Interviewer: What is the target?

Designer: Ribose 5-phosphate isomerase from Clostridium, possibly just one domain of it.

Interviewer: And the site?

Designer: A patch of helices and loops, rich in acidic side chains, with some basic and hydrophobic ones among them. Every structure and binding effect here is a computer prediction, with nothing measured.

Interviewer: The target sequence is: MFIKNDYEKIIEAICAIKGIREEELVKILEDKNCRYLMFFLMKKYNCLDVNRLNEDFYIKNKRIVTYGIKKAEEKLLINRDFRAMYFKTQKIIEQMK

The starting antibody Fv is: VH: DVQLQESGPSLVKPSQTLSLTCSVTGDSISSNRWSWIRKFPGNRLEYMGYVGYDGSAYYNPSLKSRISITRDTSKNQYYLDLNSVTTEDTATYYCANFRLSYWGQGTLVTVSA VL: DIVLTQSPATLSVTPGNSVSLSCRASQSVNFILHWYQQKSHESPRLLIKAASDLQSGIPSRFSGSGSGTDFTLSINSVETEDFGMYFCQQPYSGPSTFGGGTKLEIK

Numbering is sequential along each chain. H: and L: mark the heavy and light chains, and unprefixed residues are the target's. Does H:Y53E make the starting design a weaker binder?

Designer: Yes, it is predicted to be weaker. In CDR-H2, the tyrosine rests against Y7, E8 and R52. Glutamate forms a salt bridge with R52, but loses Y7 and puts negative charge beside E8, which probably outweighs the gain.

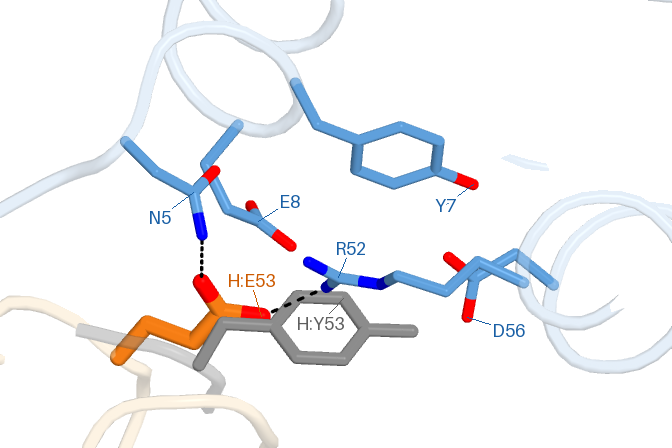
H:Y53E near N5, Y7, E8, R52 and D56, with the old side chain gray, the new one orange and target residues blue. Throughout, dashed lines are the polar contacts of just the one model drawn; only those that persist from model to model count as bonds in the text.

Interviewer: Would H:Y53I with L:S93D be a step backward?

Designer: Yes, predicted binding worsens greatly. The edits replace that same tyrosine and a CDR-L3 serine that hydrogen-bonds to K27. No reliable binding arrangement emerges, so the new contacts are unknown and neither edit can be singled out.

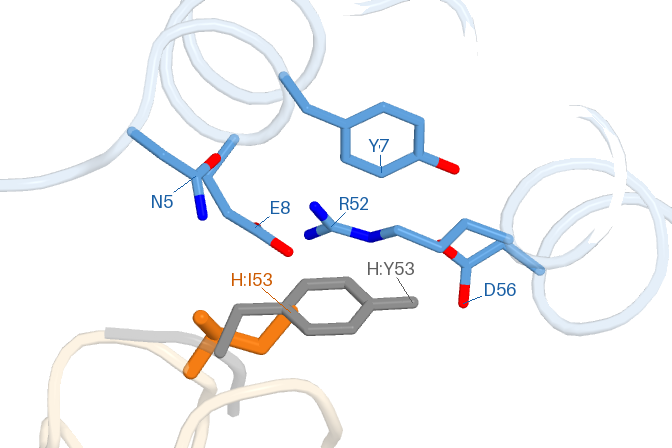
H:Y53I with N5, Y7, E8, R52 and D56.

Interviewer: Is the variant with H:R33M and L:G94D an upgrade or a downgrade?

Designer: A large predicted downgrade, again without a trustworthy placement. H:R33, in CDR-H1, forms salt bridges with E8 and D56, which methionine cannot do. L:G94, in CDR-L3, hydrogen-bonds to E24 through its backbone, and aspartate there might repel that glutamate. Either could be responsible.

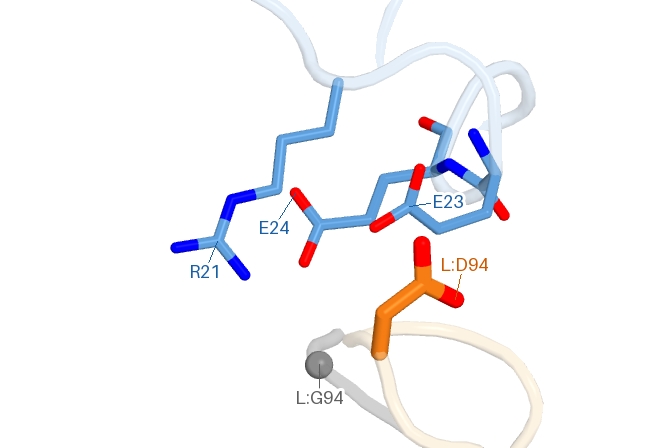
L:G94D laid onto the earlier design's pose, near R21, E23 and E24.

Interviewer: Do H:R33E and H:R99I together weaken binding?

Designer: Yes, by a wide margin in the prediction, and the complex is too uncertain to read. H:R99, in CDR-H3, hydrogen-bonds to Y58 and the backbone of E55 and D56. Isoleucine's side chain cannot, and glutamate at H:33 would face acidic residues. Losing both arginines plausibly suits this surface poorly.

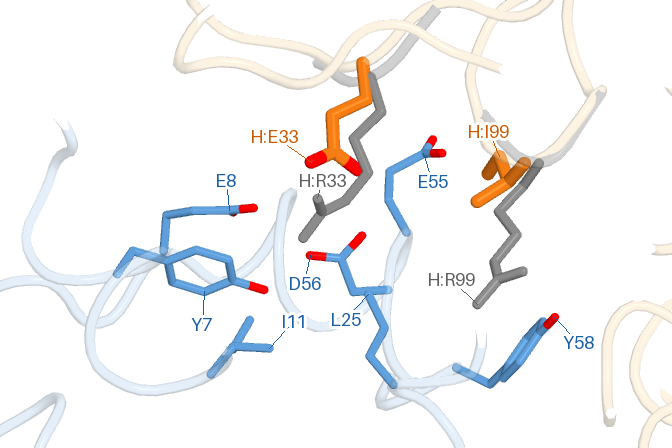
H:R99I and H:R33E laid onto the earlier design's pose, with Y7, E8, I11, L25, E55, D56 and Y58.

Interviewer: Would H:S101N be a step backward?

Designer: Yes, computed binding worsens. Neither serine nor asparagine at this CDR-H3 position touches the target consistently, so the contacts don't explain it.

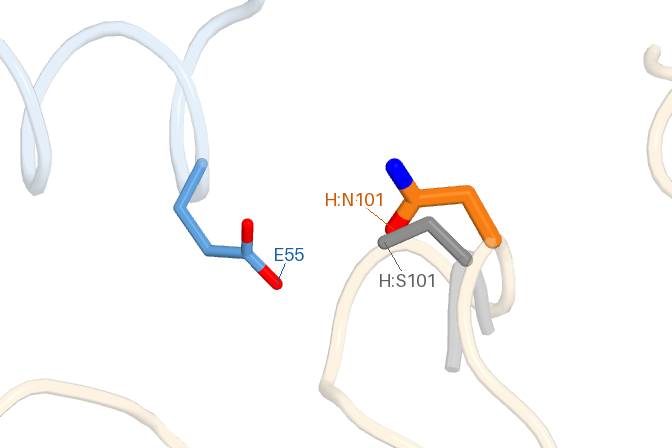
H:S101N and the target's E55.

Interviewer: Is H:F98W an upgrade or a downgrade?

Designer: A predicted upgrade. This CDR-H3 phenylalanine only grazes E55 and D56, whereas tryptophan lies against L25. The larger ring seems to reach a hydrophobic partner, and H:Y53 also gains a hydrogen bond to R52. This variant becomes the working design.

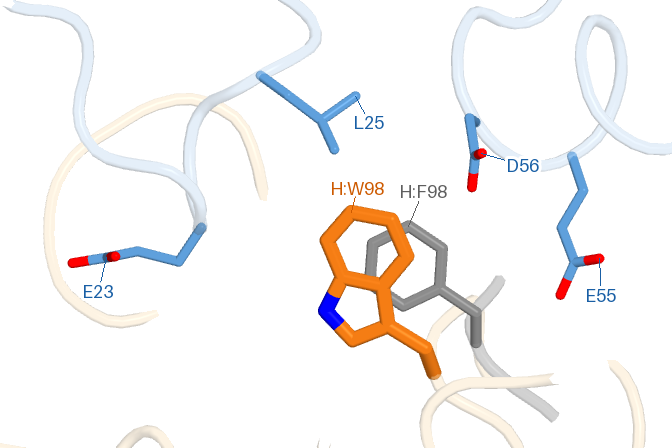
H:F98W with E23, L25, E55 and D56.

Interviewer: Does adding H:N32H and H:N97K make it a weaker binder?

Designer: No, predicted binding is about the same. These positions, in CDR-H1 and CDR-H3 respectively, only brush E55 before and after, and the lysine forms no salt bridge. The edits are not kept.

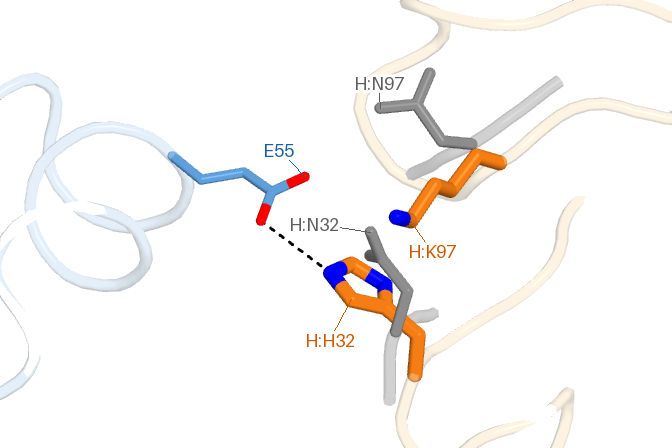
H:N97K and H:N32H near E55.

Interviewer: Would L:S93Y be a step backward?

Designer: Yes, modelled binding falls sharply. The serine's hydrogen bond to K27 gives way to a ring pressed against that lysine. The bulk may fit badly here, though the contacts alone hardly explain so large a drop.

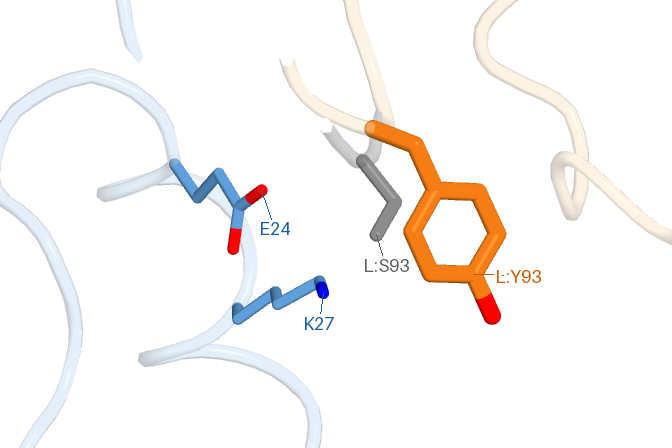
L:S93Y with E24 and K27.

Interviewer: Is H:D54S with L:S93D an upgrade or a downgrade?

Designer: A predicted downgrade. H:D54, in CDR-H2, packs against K4 and forms a salt bridge with it, while serine makes no lasting contact. L:D93 gains a salt bridge with K27 but sits near the like charge of E24. H:Y53 also loses its hydrogen bond to R52. Both edits may contribute.

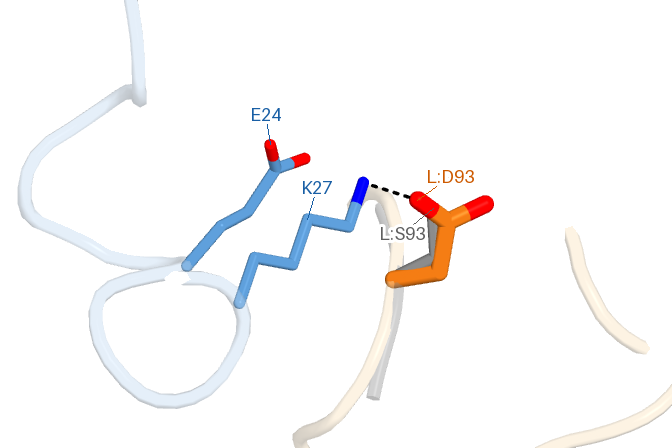
L:S93D between E24 and K27.

Interviewer: Do H:Y53R and L:S93R make a weaker binder?

Designer: Yes, a far weaker one is predicted, with no dependable arrangement. The original residues hydrogen-bond to R52 and K27 respectively, so each arginine could meet another positive charge. Even an acidic site may not welcome arginine everywhere.

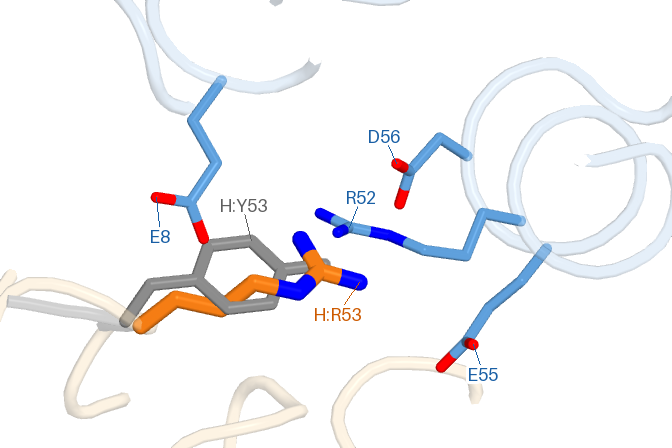
H:Y53R laid onto the earlier design's pose, with E8, R52, E55 and D56.

Interviewer: Would L:N30L be a step backward?

Designer: Yes, predicted binding worsens. This CDR-L1 asparagine only skims E30, while leucine packs against it. A hydrophobic side chain is probably a poor neighbour for a carboxylate, despite the closer contact.

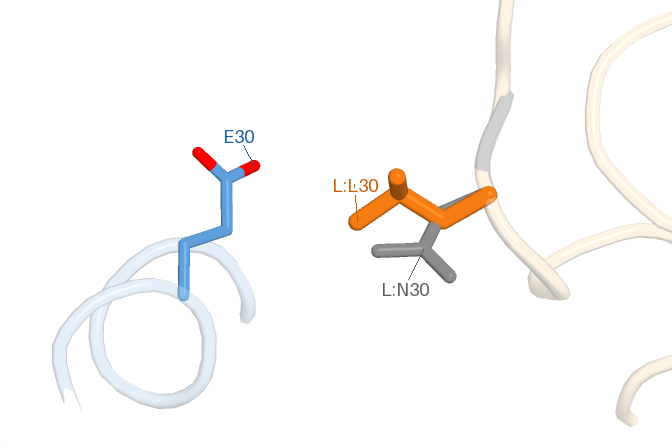
L:N30L beside E30.

Interviewer: Is L:P91S an upgrade or a downgrade?

Designer: An upgrade, as computed, though the contacts don't show why. Both residues make only glancing contact with Y58, and L:S93 even loses its hydrogen bond to K27. Removing proline may let CDR-L3 settle differently. The edit joins H:F98W in the working design.

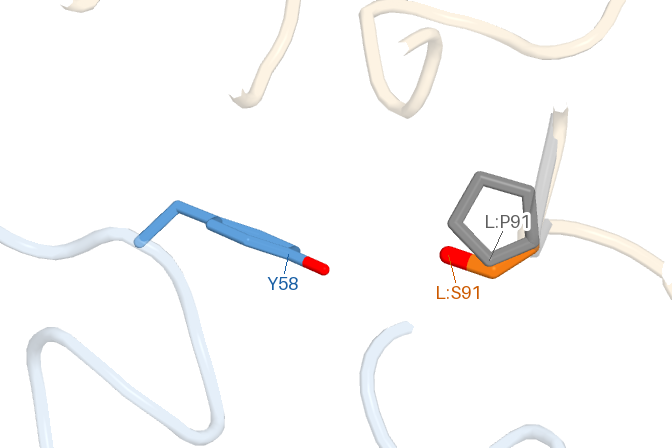
L:P91S near Y58.

Interviewer: Does L:Y92E weaken binding?

Designer: Yes, it is predicted to be much weaker. This CDR-L3 tyrosine lies across K27 and E30 and hydrogen-bonds to E30. Glutamate still touches K27, but likely replaces that bond with repulsion from E30.

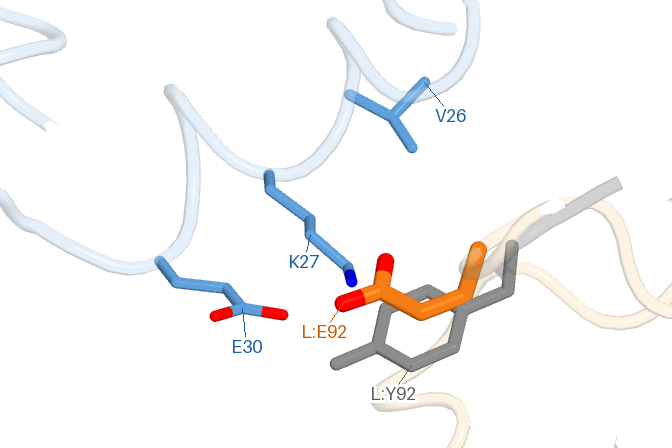
L:Y92E with V26, K27 and E30.

Interviewer: Would H:G52S with H:Y53L be a step backward?

Designer: No, a predicted step forward. In CDR-H2, serine hydrogen-bonds to E22, where glycine had no stable contact. Leucine gives up the tyrosine's contacts with R52, keeps E8 and packs against hydrophobic F2. H:R33 and H:Y50 also gain contacts with E22, while H:R33 loses its salt bridge with D56 and H:D54 no longer sits close to E12. The network around E22 and the packing on F2 may both help, but the credit cannot be divided. Both edits enter the working design.

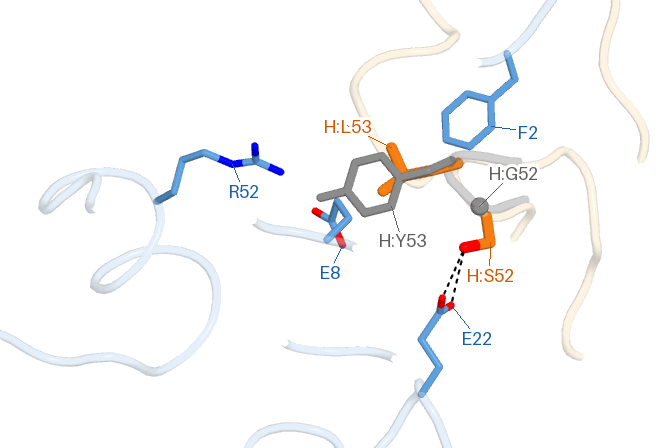
H:Y53L and H:G52S with F2, E8, E22 and R52.

Interviewer: Is H:N32D with H:D54E an upgrade or a downgrade?

Designer: A predicted downgrade. H:D32 turns a faint contact with E55 into a meeting of like charges. H:D54 rests on F2 at this point, and the longer glutamate adds a salt bridge with K4 but approaches E8, E12 and E22. H:R33 regains D56 but nears R52, and it loses its salt bridge with E22, as H:Y50 does its hydrogen bond. Repulsion and that disrupted network are plausible causes.

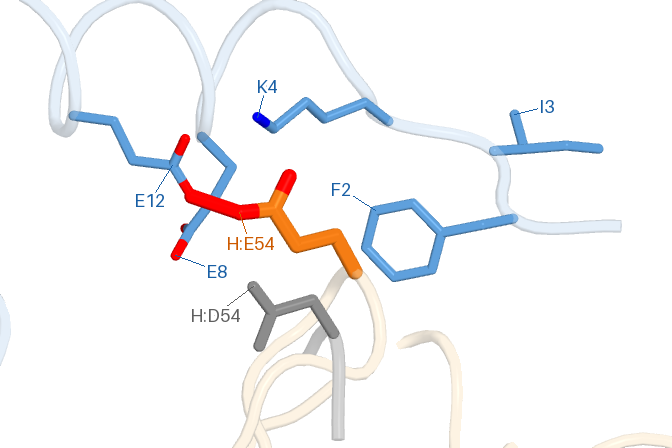
H:D54E with F2, I3, K4, E8 and E12.

Interviewer: Which design comes out best overall?

Designer: The one carrying H:G52S, H:Y53L, H:F98W and L:P91S. It is predicted to bind far better than the start, with a confidently modelled interface.

Its sequence is: VH: DVQLQESGPSLVKPSQTLSLTCSVTGDSISSNRWSWIRKFPGNRLEYMGYVSLDGSAYYNPSLKSRISITRDTSKNQYYLDLNSVTTEDTATYYCANWRLSYWGQGTLVTVSA VL: DIVLTQSPATLSVTPGNSVSLSCRASQSVNFILHWYQQKSHESPRLLIKAASDLQSGIPSRFSGSGSGTDFTLSINSVETEDFGMYFCQQSYSGPSTFGGGTKLEIK

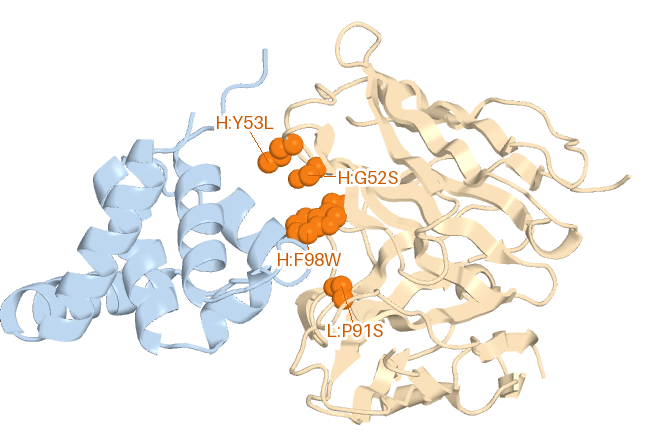
The whole final complex, with the target pale blue, the binder pale orange and side chains that differ from the start as orange spheres.

Interviewer: What does this target want from a binder?

Designer: The predictions favor arginine at H:33 for E8 and E22, and at H:99 for Y58 and the backbone of E55 and D56. They favor hydroxyl groups at H:50 and H:52 around E22, leucine at H:53 against F2 alongside that H:52 serine, and tryptophan at H:98 on L25.

On the light chain, they favor tyrosine at L:92 across K27 and E30, polar asparagine at L:30, and serine at L:91 and L:93. L:G94 holds E24 through its backbone, while L:F31, L:I32, L:H34, L:K49 and L:A50 surround Y58.

They disfavor bulk at L:93, leucine at L:30, charged side chains at H:53, and new acidic residues near the target's glutamates, even where these gain a salt bridge.